How does an antibody get a grip on a surface where charges, polar side chains and exposed backbone are mixed in with greasy patches? Every polar group it covers must give up water and needs a partner in return. That is the problem posed by this site on a bacterial YCII-related domain-containing protein.

The target sequence: MPKYIAIGYGDQAGYDRTPQNIREAAHHHDASLKQRGVMMGIAETPIQVRNPNGSGVLTQTGPYLSSDLPIAGFSIMEAKDINEAIEFASKSPCAVAHGVIEIWPLKEQ

The starting antibody Fv: VH: EVKLVESGGGLVQPGGSLSLSCAASGFVFSEYRMTWVRQPPGKALEWLALIESKYKGETTEYSASVKGRFTISRDNSQSILYLQMNALRAEDSATYYCTRDYIYRSFLAYWGQGTTLTVSS VL: DIQMTQSPASLSVSVGETVTITCRATKNVLGNLAWYQQKQGRSPQLLVYAANKLADGVPSRFSGSGSGTQFSLRINSLQSEDFGNYYCQHYFNPPATFGGGTKLEIK

The two are predicted to dock like this:
């Protein structure tokens, strides 16, 4: 079954202005996915890593791509196609709480 | 708007027990991880325990200094966080703070005013 | 468990000076570091998160830096309301331990 990387972006302000019943439904959706074995977690502050020519490791705190919203969480989900993956993502906390879900199809090796 | 009010501190003899509570308001309590932190008089802050949100299964973590003696719990219907403290020792004397995380992060965004526990003979 | 070593333990300075407080972790915590200010008799308040992000309402004279195991809090043009205690904390994984604190006193 095809796999998808979902990256959530969100903040407290967007969450707070989202109606409680909508937030609750999104949390139940995430809980049901986790019970089905979907890998998910909170994404803490990322580190950029560079090591050009293998000659020395350089790091920089923070995401490589800029965004108005910080990374909030991630999941790795299976869906029959991109339309189903979009449907699953559309019910997540970040999607409904004035945030963003970014879906990346995972190419199988 | 977020408000956390600790209570239940007092004077207890060594080996005794005490339960602390933290009344939460201004937010939907069940949606947030909650943490207890303490501060002995004149000393540094010490992280003690957390309990996850309702939707993350209310799982708990403890510092080694209190594991097995302290129990963190929550009553989501009343919006109250608890800390049951057993086998109290003199080094448990401190001000105890109730804290709430930011929604998508693990740092302590909101703090109560604290309640003070003294353990002495 | 990850231990946090904070220095100096105390610092006596005048209003208008620039100060730097450092914090070292025994393991790599990436950018998962927060700074708190605690004035005497008060609860701690968040100043910095993610090593270098200012909390809402915190003046721009505060700045955080560092990553991995070495972190700093800098206060430019110190004001009278900045005196008190400062704590770093990692939040990489439980237990989310604090540094020993820095007492910032008026000279």
């Amino acid at each position: 079954m095809p796999k998808y990387i979902a990256i959530g972006y969100g903040d407290q302000a967007g969450y707070d202005r989202t109606p409680q019943n909508i937030r609750e439904a999104a949390h139940h959706h995430d809980a049901s996915l986790k019970q089905r074995g979907v890998m998910m977690g909170i994404a803490e502050t990322p580190i950029q890593v560079r090591n050009p020519n293998g000659s020395g490791v350089l790091t920089q705190t923070g995401p490589y791509l800029s965004s108005d919203l910080p990374i909030a969480g991630f999941s790795i989900m299976e869906a029959k196609d991109i339309n189903e993956a979009i449907e699953f993502a559309s019910k997540s906390p970040c999607a409904v709480a004035h945030g963003v879900i970014e879906i990346w199809p995972l190419k199988e090796q | 708007e977020v408000k956390l009010v600790e209570s239940g501190g007092g004077l207890v003899q060594p080996g005794g027990s005490l339960s602390l509570s933290c009344a939460a308001s201004g937010f939907v309590f069940s949606e947030y991880r909650m943490t207890w932190v303490r501060q002995p008089p004149g000393k540094a802050l010490e992280w003690l325990a957390l309990i996850e949100s309702k939707y993350k299964g209310e799982t708990t973590e403890y510092s080694a200094s209190v594991k097995g003696r302290f129990t963190i719990s929550r009553d989501n219907s009343q919006s109250i966080l608890y800390l049951q403290m057993n086998a109290l020792r003199a080094e448990d004397s401190a001000t105890y703070y109730c804290t709430r995380d930011y929604i998508y992060r693990s740092f302590l965004a909101y703090w109560g005013q604290g309640t003070t526990l003294t353990v002495s003979s | 468990d990850i231990q946090m070593t904070q220095s100096p333990a105390s610092l006596s300075v005048s209003v208008g000076e620039t100060v730097t407080i450092t914090c070292r972790a025994t393991k790599n915590v990436l950018g998962n570091l927060a700074w708190y200010q605690q004035k005497q008799g008060r609860s701690p308040q968040l100043l910095v998160y993610a090593a270098n992000k200012l909390a809402d309402g915190v003046p721009s004279r505060f700045s955080g830096s560092g990553s991995g195991t070495q972190f700093s809090l800098r206060i430019n043009s110190l004001q009278s309301e900045d005196f008190g205690n400062y704590y770093c904390q990692h939040y990489f994984n439980p237990p989310a331990t604090f540094g020993g604190g820095t007492k910032l006193e008026i000279k």

All the complexes here are computer models, and the outcomes are predictions drawn from them, not measurements. H: and L: mark the binder's heavy and light chains, target residues have no prefix, and numbering runs sequentially along each chain. Each step modifies the baseline, the best design so far.

Step 1 is H:Y104W/L:L30I. In CDR-H3, H:Y104 rests against G10, D11, A72 and C94, while L:L30 in CDR-L1 touches I47. Do these swaps favour predicted binding or disfavour it?

Result: They favour it, and both enter the baseline. Tryptophan keeps the tyrosine's contacts and also reaches Y15 and P93, while isoleucine stays on I47. New backbone hydrogen bonds link H:S106 to E44 and L:N32 to T45. The larger ring probably fills its pocket better, though this step cannot separate the swaps.

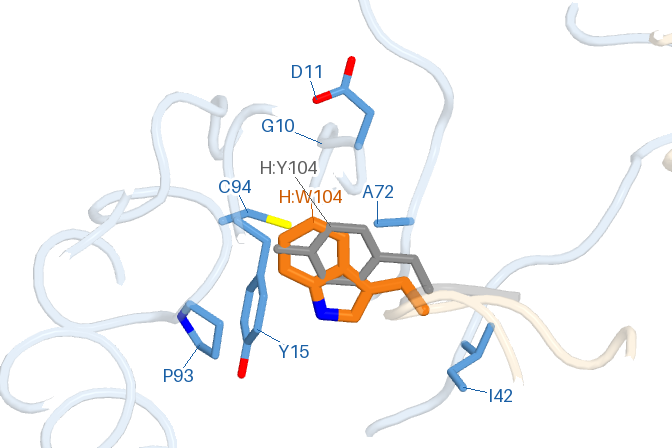
H:Y104W among G10, D11, Y15, A72, P93 and C94, with the old side chain gray, the new one orange and the target's residues blue. The close-ups each come from a single predicted structure, whose polar contacts are dashed; the text follows the consensus of the predictions, so the two can differ.

Step 2 is H:E31A/H:Y32L, in CDR-H1. H:E31 forms a salt bridge with R23, hydrogen-bonds to Y15 and lies against Y15 and H27. H:Y32 hydrogen-bonds to Q12. Does the pair disrupt the modelled association?

Result: Yes, severely, and the baseline stays. The variant cannot be placed reliably on the target. Neither new side chain can hydrogen-bond, a likely cause.

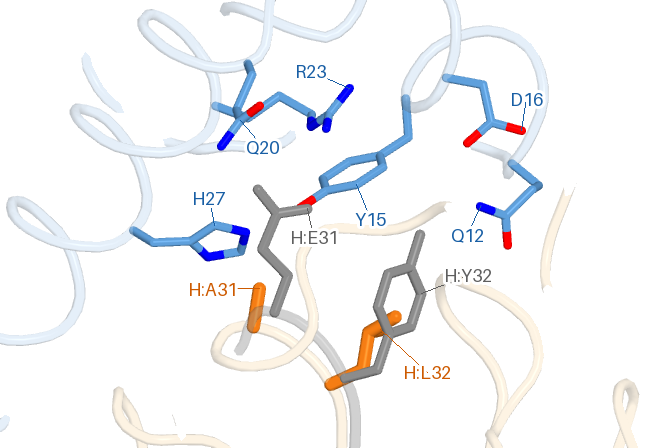
H:E31A/H:Y32L laid onto the earlier design's pose, near Q12, Y15, R23 and H27.

Step 3 is H:Y55S/L:I30F. H:Y55 in CDR-H2 leans on H27 and H28, and L:I30 on I47. Up, down or flat: predicted binding after these swaps?

Result: Far down, so both are dropped. No trustworthy binding arrangement emerges. Serine may leave the histidines uncovered, phenylalanine may crowd I47, or both.

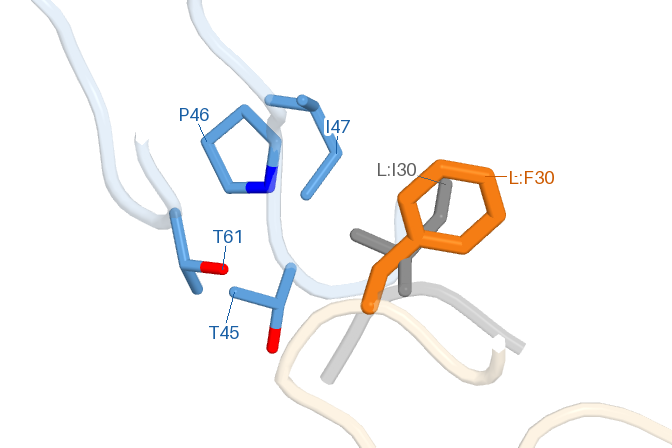
L:I30F beside T45, P46, I47 and T61.

Step 4 is H:I103Y. This CDR-H3 isoleucine nestles against Q12 and Y15, with a backbone hydrogen bond to Q12. Is tyrosine expected to favour binding or disfavour it?

Result: To disfavour it, so isoleucine stays. Tyrosine retains the backbone bond and Y15 contact, and reaches H27 with a hydrogen bond, but stops packing against Q12. A close local fit may matter more than extra reach.

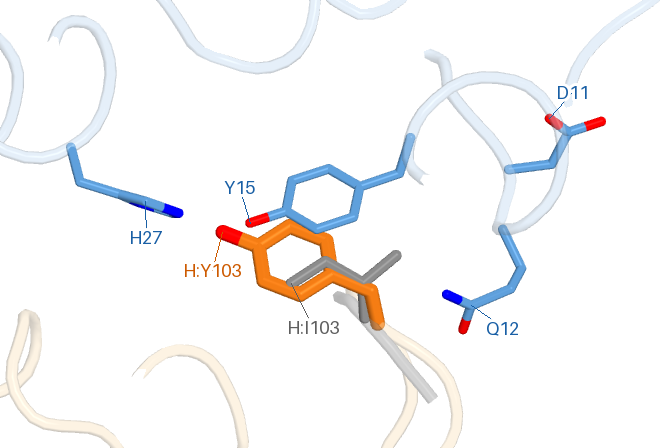
H:I103Y with D11, Q12, Y15 and H27.

Step 5 is H:E31P/H:Y32F. The glutamate engages Y15, R23 and H27, and the tyrosine bonds to Q12. Do these swaps disrupt the predicted association?

Result: Yes, badly, and neither is kept. The model finds no dependable pose. Keeping a ring at H:32 is not enough in this pair, which removes both carboxylate and hydroxyl, and proline may also distort the loop.

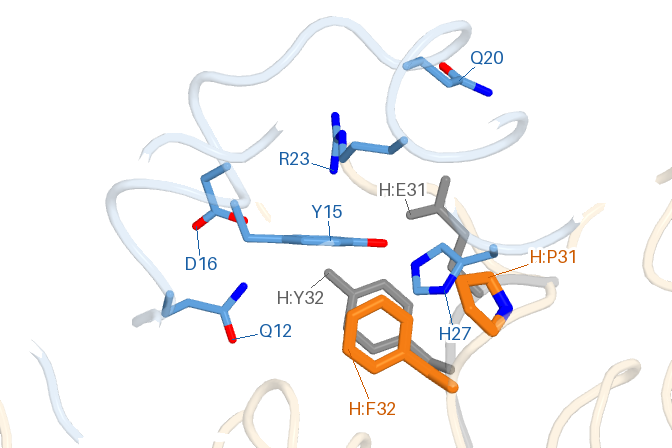
H:E31P/H:Y32F near Q12, Y15, R23 and H27.

Step 6 is H:R100Y, at a CDR-H3 arginine that only grazes Q12 in the baseline. Is computed binding up, down or flat?

Result: About flat, and the baseline is unchanged. Tyrosine makes no lasting target contact, and H:E31 now sits near the like-charged E24. The arginine seems to contribute little in this setting.

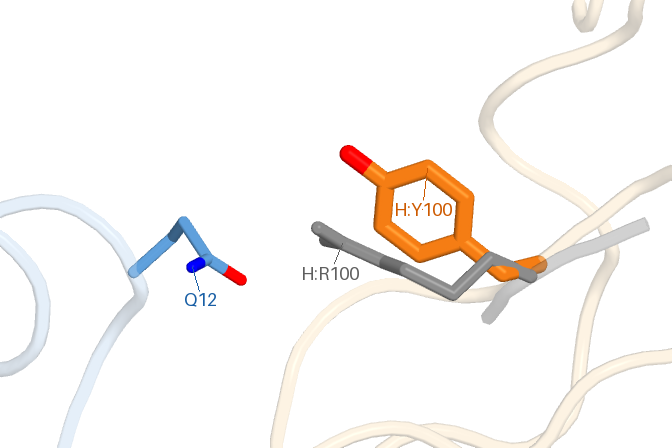
H:R100Y and the target's Q12.

Step 7 is L:N32D. This CDR-L1 asparagine hydrogen-bonds to the backbone of T45. Does aspartate favour modelled binding or disfavour it?

Result: It favours it and joins the baseline. Aspartate keeps that bond, adds one to the T45 side chain and packs against E44, while L:I30 gains contact with T45. The closer engagement apparently outweighs having a negative charge beside E44.

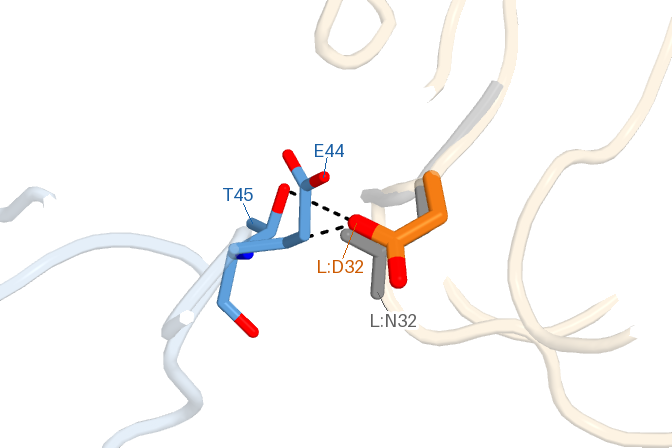
L:N32D next to E44 and T45.

Step 8 is H:Y32F/H:R100L. The tyrosine hydrogen-bonds to Q12, which the arginine merely brushes. Is the pair predicted to disrupt association?

Result: Yes, severely, and it is discarded. No reliable complex forms in the model. Since H:R100 tolerates tyrosine, suspicion falls on the lost H:Y32 hydroxyl, although neither swap is tested alone.

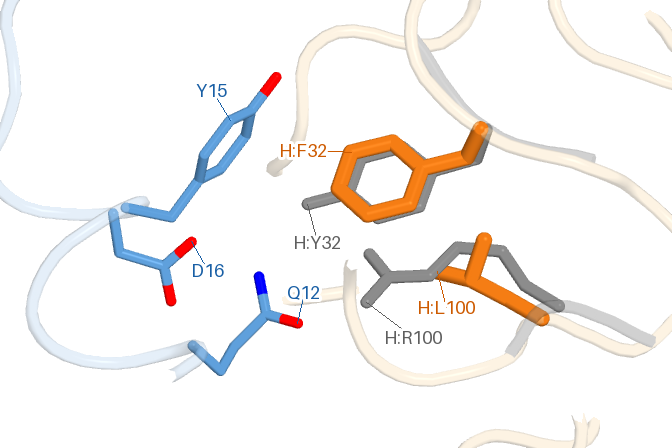
H:Y32F/H:R100L near Q12, Y15 and D16.

Step 9 is H:W104N/H:S106G. The tryptophan occupies the pocket around Y15, A72 and P93, and H:S106, also in CDR-H3, holds E44 through backbone and side-chain hydrogen bonds. Up, down or flat for predicted binding?

Result: Sharply down, and the baseline holds. The pose is too uncertain to read contacts from. Asparagine probably leaves much of the pocket empty, while glycine removes a hydroxyl and may loosen the loop.

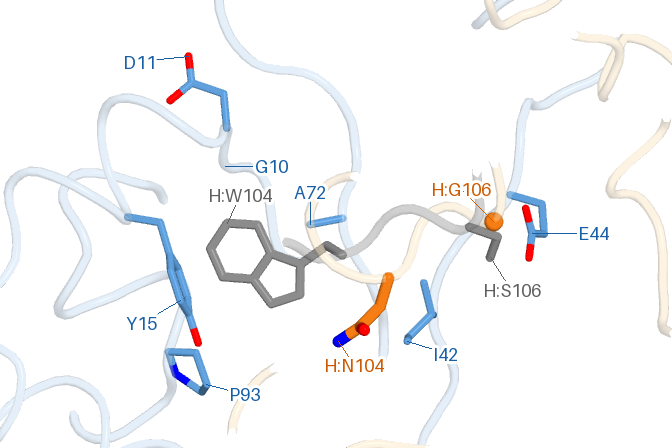
H:W104N/H:S106G among G10, D11, Y15, E44, A72 and P93.

Step 10 is H:S106T/L:I30L. The serine bonds to E44, and the isoleucine touches T45 and I47. Do these swaps favour computed binding or disfavour it?

Result: They disfavour it and are set aside. Threonine preserves the E44 bonds and adds packing, and H:R100 bonds to Q12. However, leucine loses T45, and the framework residue L:S67 loses its hydrogen bond to T61. The light-chain losses may be responsible, but threonine cannot be cleared.

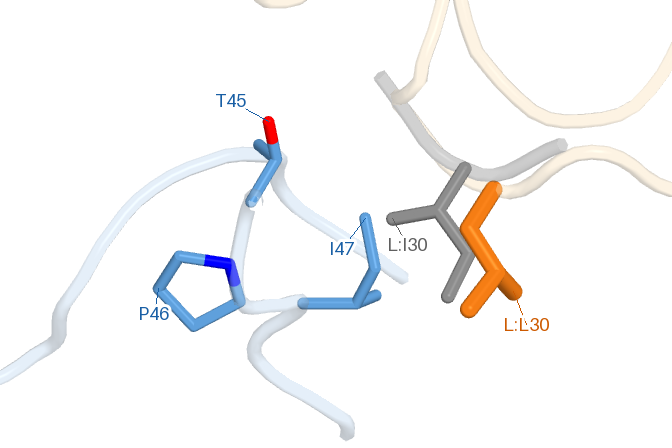
L:I30L alongside T45, P46 and I47.

Step 11 is H:K56D. This CDR-H2 lysine makes only glancing contact with I42. Does the swap disrupt the modelled association?

Result: No, it promotes it, giving a new baseline. Aspartate forms a salt bridge with K34, H:Y55 gains a backbone hydrogen bond to K34, and H:R100 bonds to Q12. Reversing the charge likely turns the target's lysine from an unfriendly neighbour into a partner.

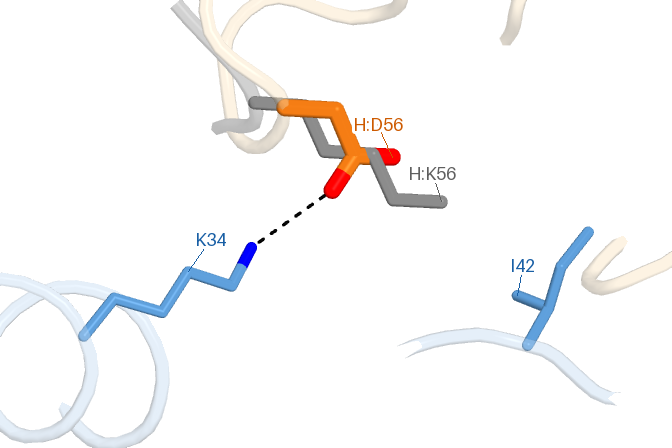
H:K56D with K34 and I42.

Step 12 is H:I103V, at the isoleucine lying against Q12 and Y15. Does expected binding go up, go down or stay flat?

Result: It stays roughly flat, so the baseline keeps isoleucine. Valine makes the same contacts, backbone bond included, suggesting that the extra carbon is dispensable.

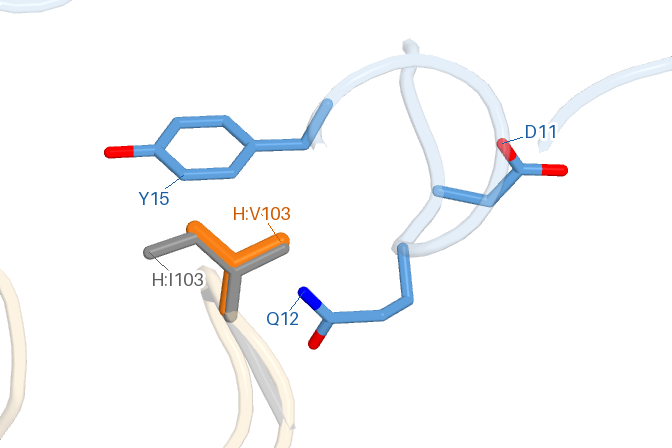
H:I103V beside D11, Q12 and Y15.

Step 13 is H:D56R/H:W104Y. The aspartate pairs with K34, and the tryptophan sits in its pocket, now touching I42 too. Does the combination favour predicted binding or disfavour it?

Result: It disfavours it and is not kept. Arginine rests on I42, but the salt bridge and the H:Y55 bond to K34 disappear. Tyrosine gives up Y15, I42 and P93, and L:D32 no longer packs against E44. Both swaps plausibly cost something.

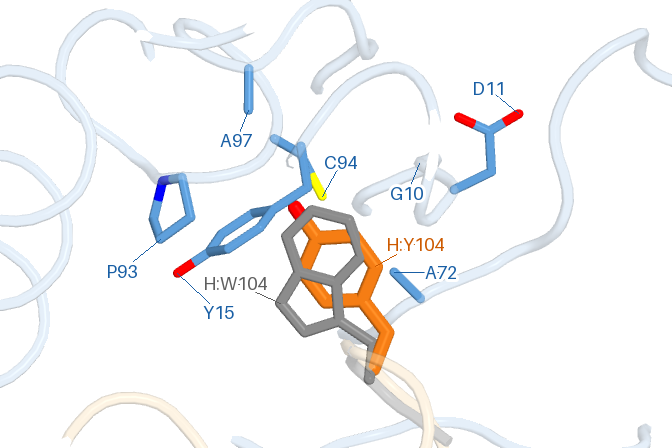
H:W104Y among G10, D11, Y15, A72, P93 and C94.

Step 14 is L:D32H. The aspartate hydrogen-bonds to T45 and presses against the like-charged E44. Does histidine disrupt the computed association?

Result: Yes, so aspartate remains. Histidine touches both residues and keeps the bond to T45's backbone, but not to its side chain. L:G31 also loses its backbone bond to T45, and H:R105 loses its E44 salt bridge and its bond to A43's backbone. The bulkier ring seems to unsettle a network spanning both chains.

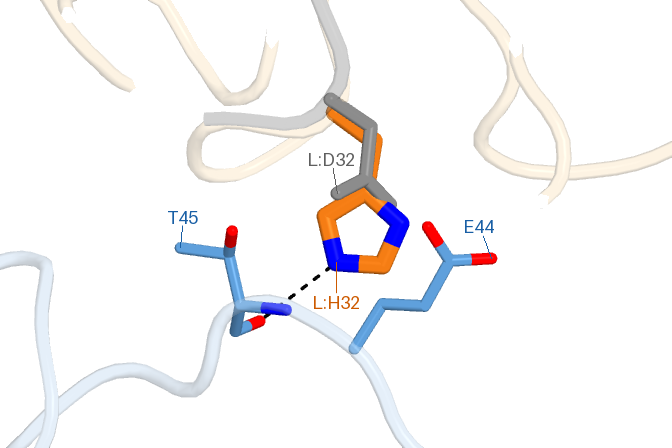
L:D32H next to E44 and T45.

Step 15 is H:D101T/H:I103V. In CDR-H3, H:D101 has no persistent target contact, while H:I103 meets Q12 and Y15. Up, down or flat: modelled binding after this pair?

Result: Up, and both swaps join the baseline. Neither position changes its contacts, so these do not explain the gain. Because valine alone is about neutral, threonine is implicated, perhaps shaping the loop by itself or together with valine.

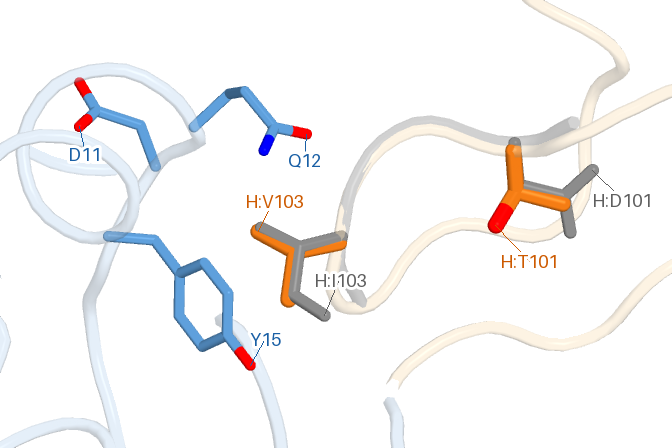
H:D101T/H:I103V with D11, Q12 and Y15.

Step 16 is H:D56G, at the aspartate that forms a salt bridge with K34. Does glycine favour predicted binding or disfavour it?

Result: It disfavours it, and aspartate stays. Glycine has no stable contact with the target, and H:Y55 loses its bond to K34. This suggests that the carboxylate is useful in itself, beyond removing the original lysine.

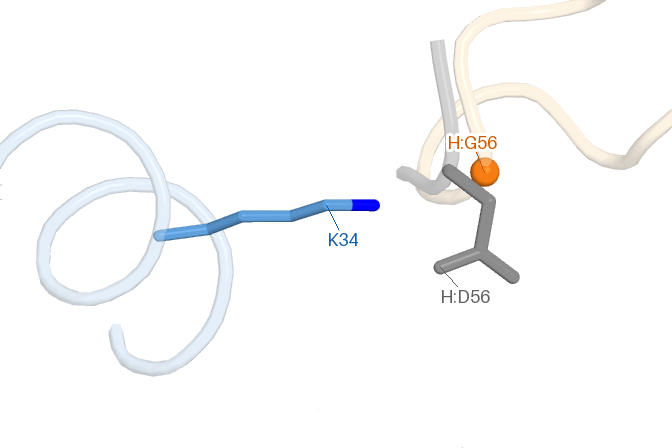
H:D56G and the target's K34.

The best design overall comes from step 15, and its predicted binding is far better than the start's. It carries H:K56D/H:D101T/H:I103V/H:Y104W/L:L30I/L:N32D.

Its sequence: VH: EVKLVESGGGLVQPGGSLSLSCAASGFVFSEYRMTWVRQPPGKALEWLALIESKYDGETTEYSASVKGRFTISRDNSQSILYLQMNALRAEDSATYYCTRTYVWRSFLAYWGQGTTLTVSS VL: DIQMTQSPASLSVSVGETVTITCRATKNVIGDLAWYQQKQGRSPQLLVYAANKLADGVPSRFSGSGSGTQFSLRINSLQSEDFGNYYCQHYFNPPATFGGGTKLEIK

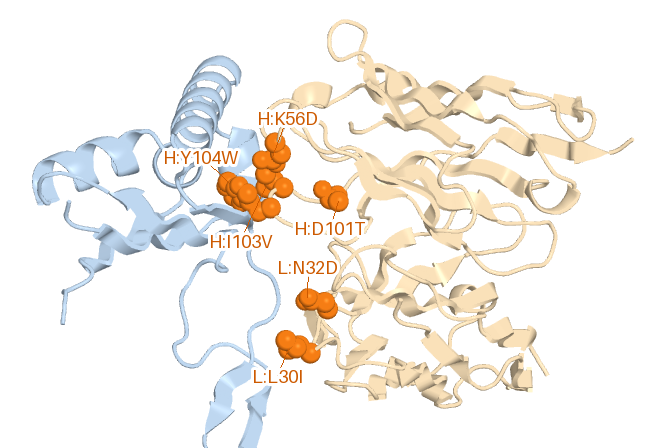
The whole final complex, with the target pale blue, the binder pale orange and side chains that differ from the start as orange spheres.

So what does this target want? In CDR-H3, the predictions favour tryptophan at H:104 for the pocket around Y15, A72 and P93, and a compact, branched side chain at H:103 against Q12 and Y15, best as valine with threonine at H:101. H:R105 and H:S106 supply polar partners for E44 and nearby backbone. Around this core, the models favour acids at H:31 and H:56 facing R23 and K34, and aspartate at L:32 bonding to T45. They also favour keeping tyrosines at H:32 and H:55 and isoleucine at L:30, though the evidence for these, as for H:31, H:104 and H:106, comes from paired swaps.

The predictions argue against stripping polar groups from CDR-H1, shrinking H:104, placing rings at H:103 or L:32, or giving up the acid at H:56. They also caution against judging a charge alone: aspartate beside E44 is the preferred residue tried at L:32, apparently because of the hydrogen-bond network around it.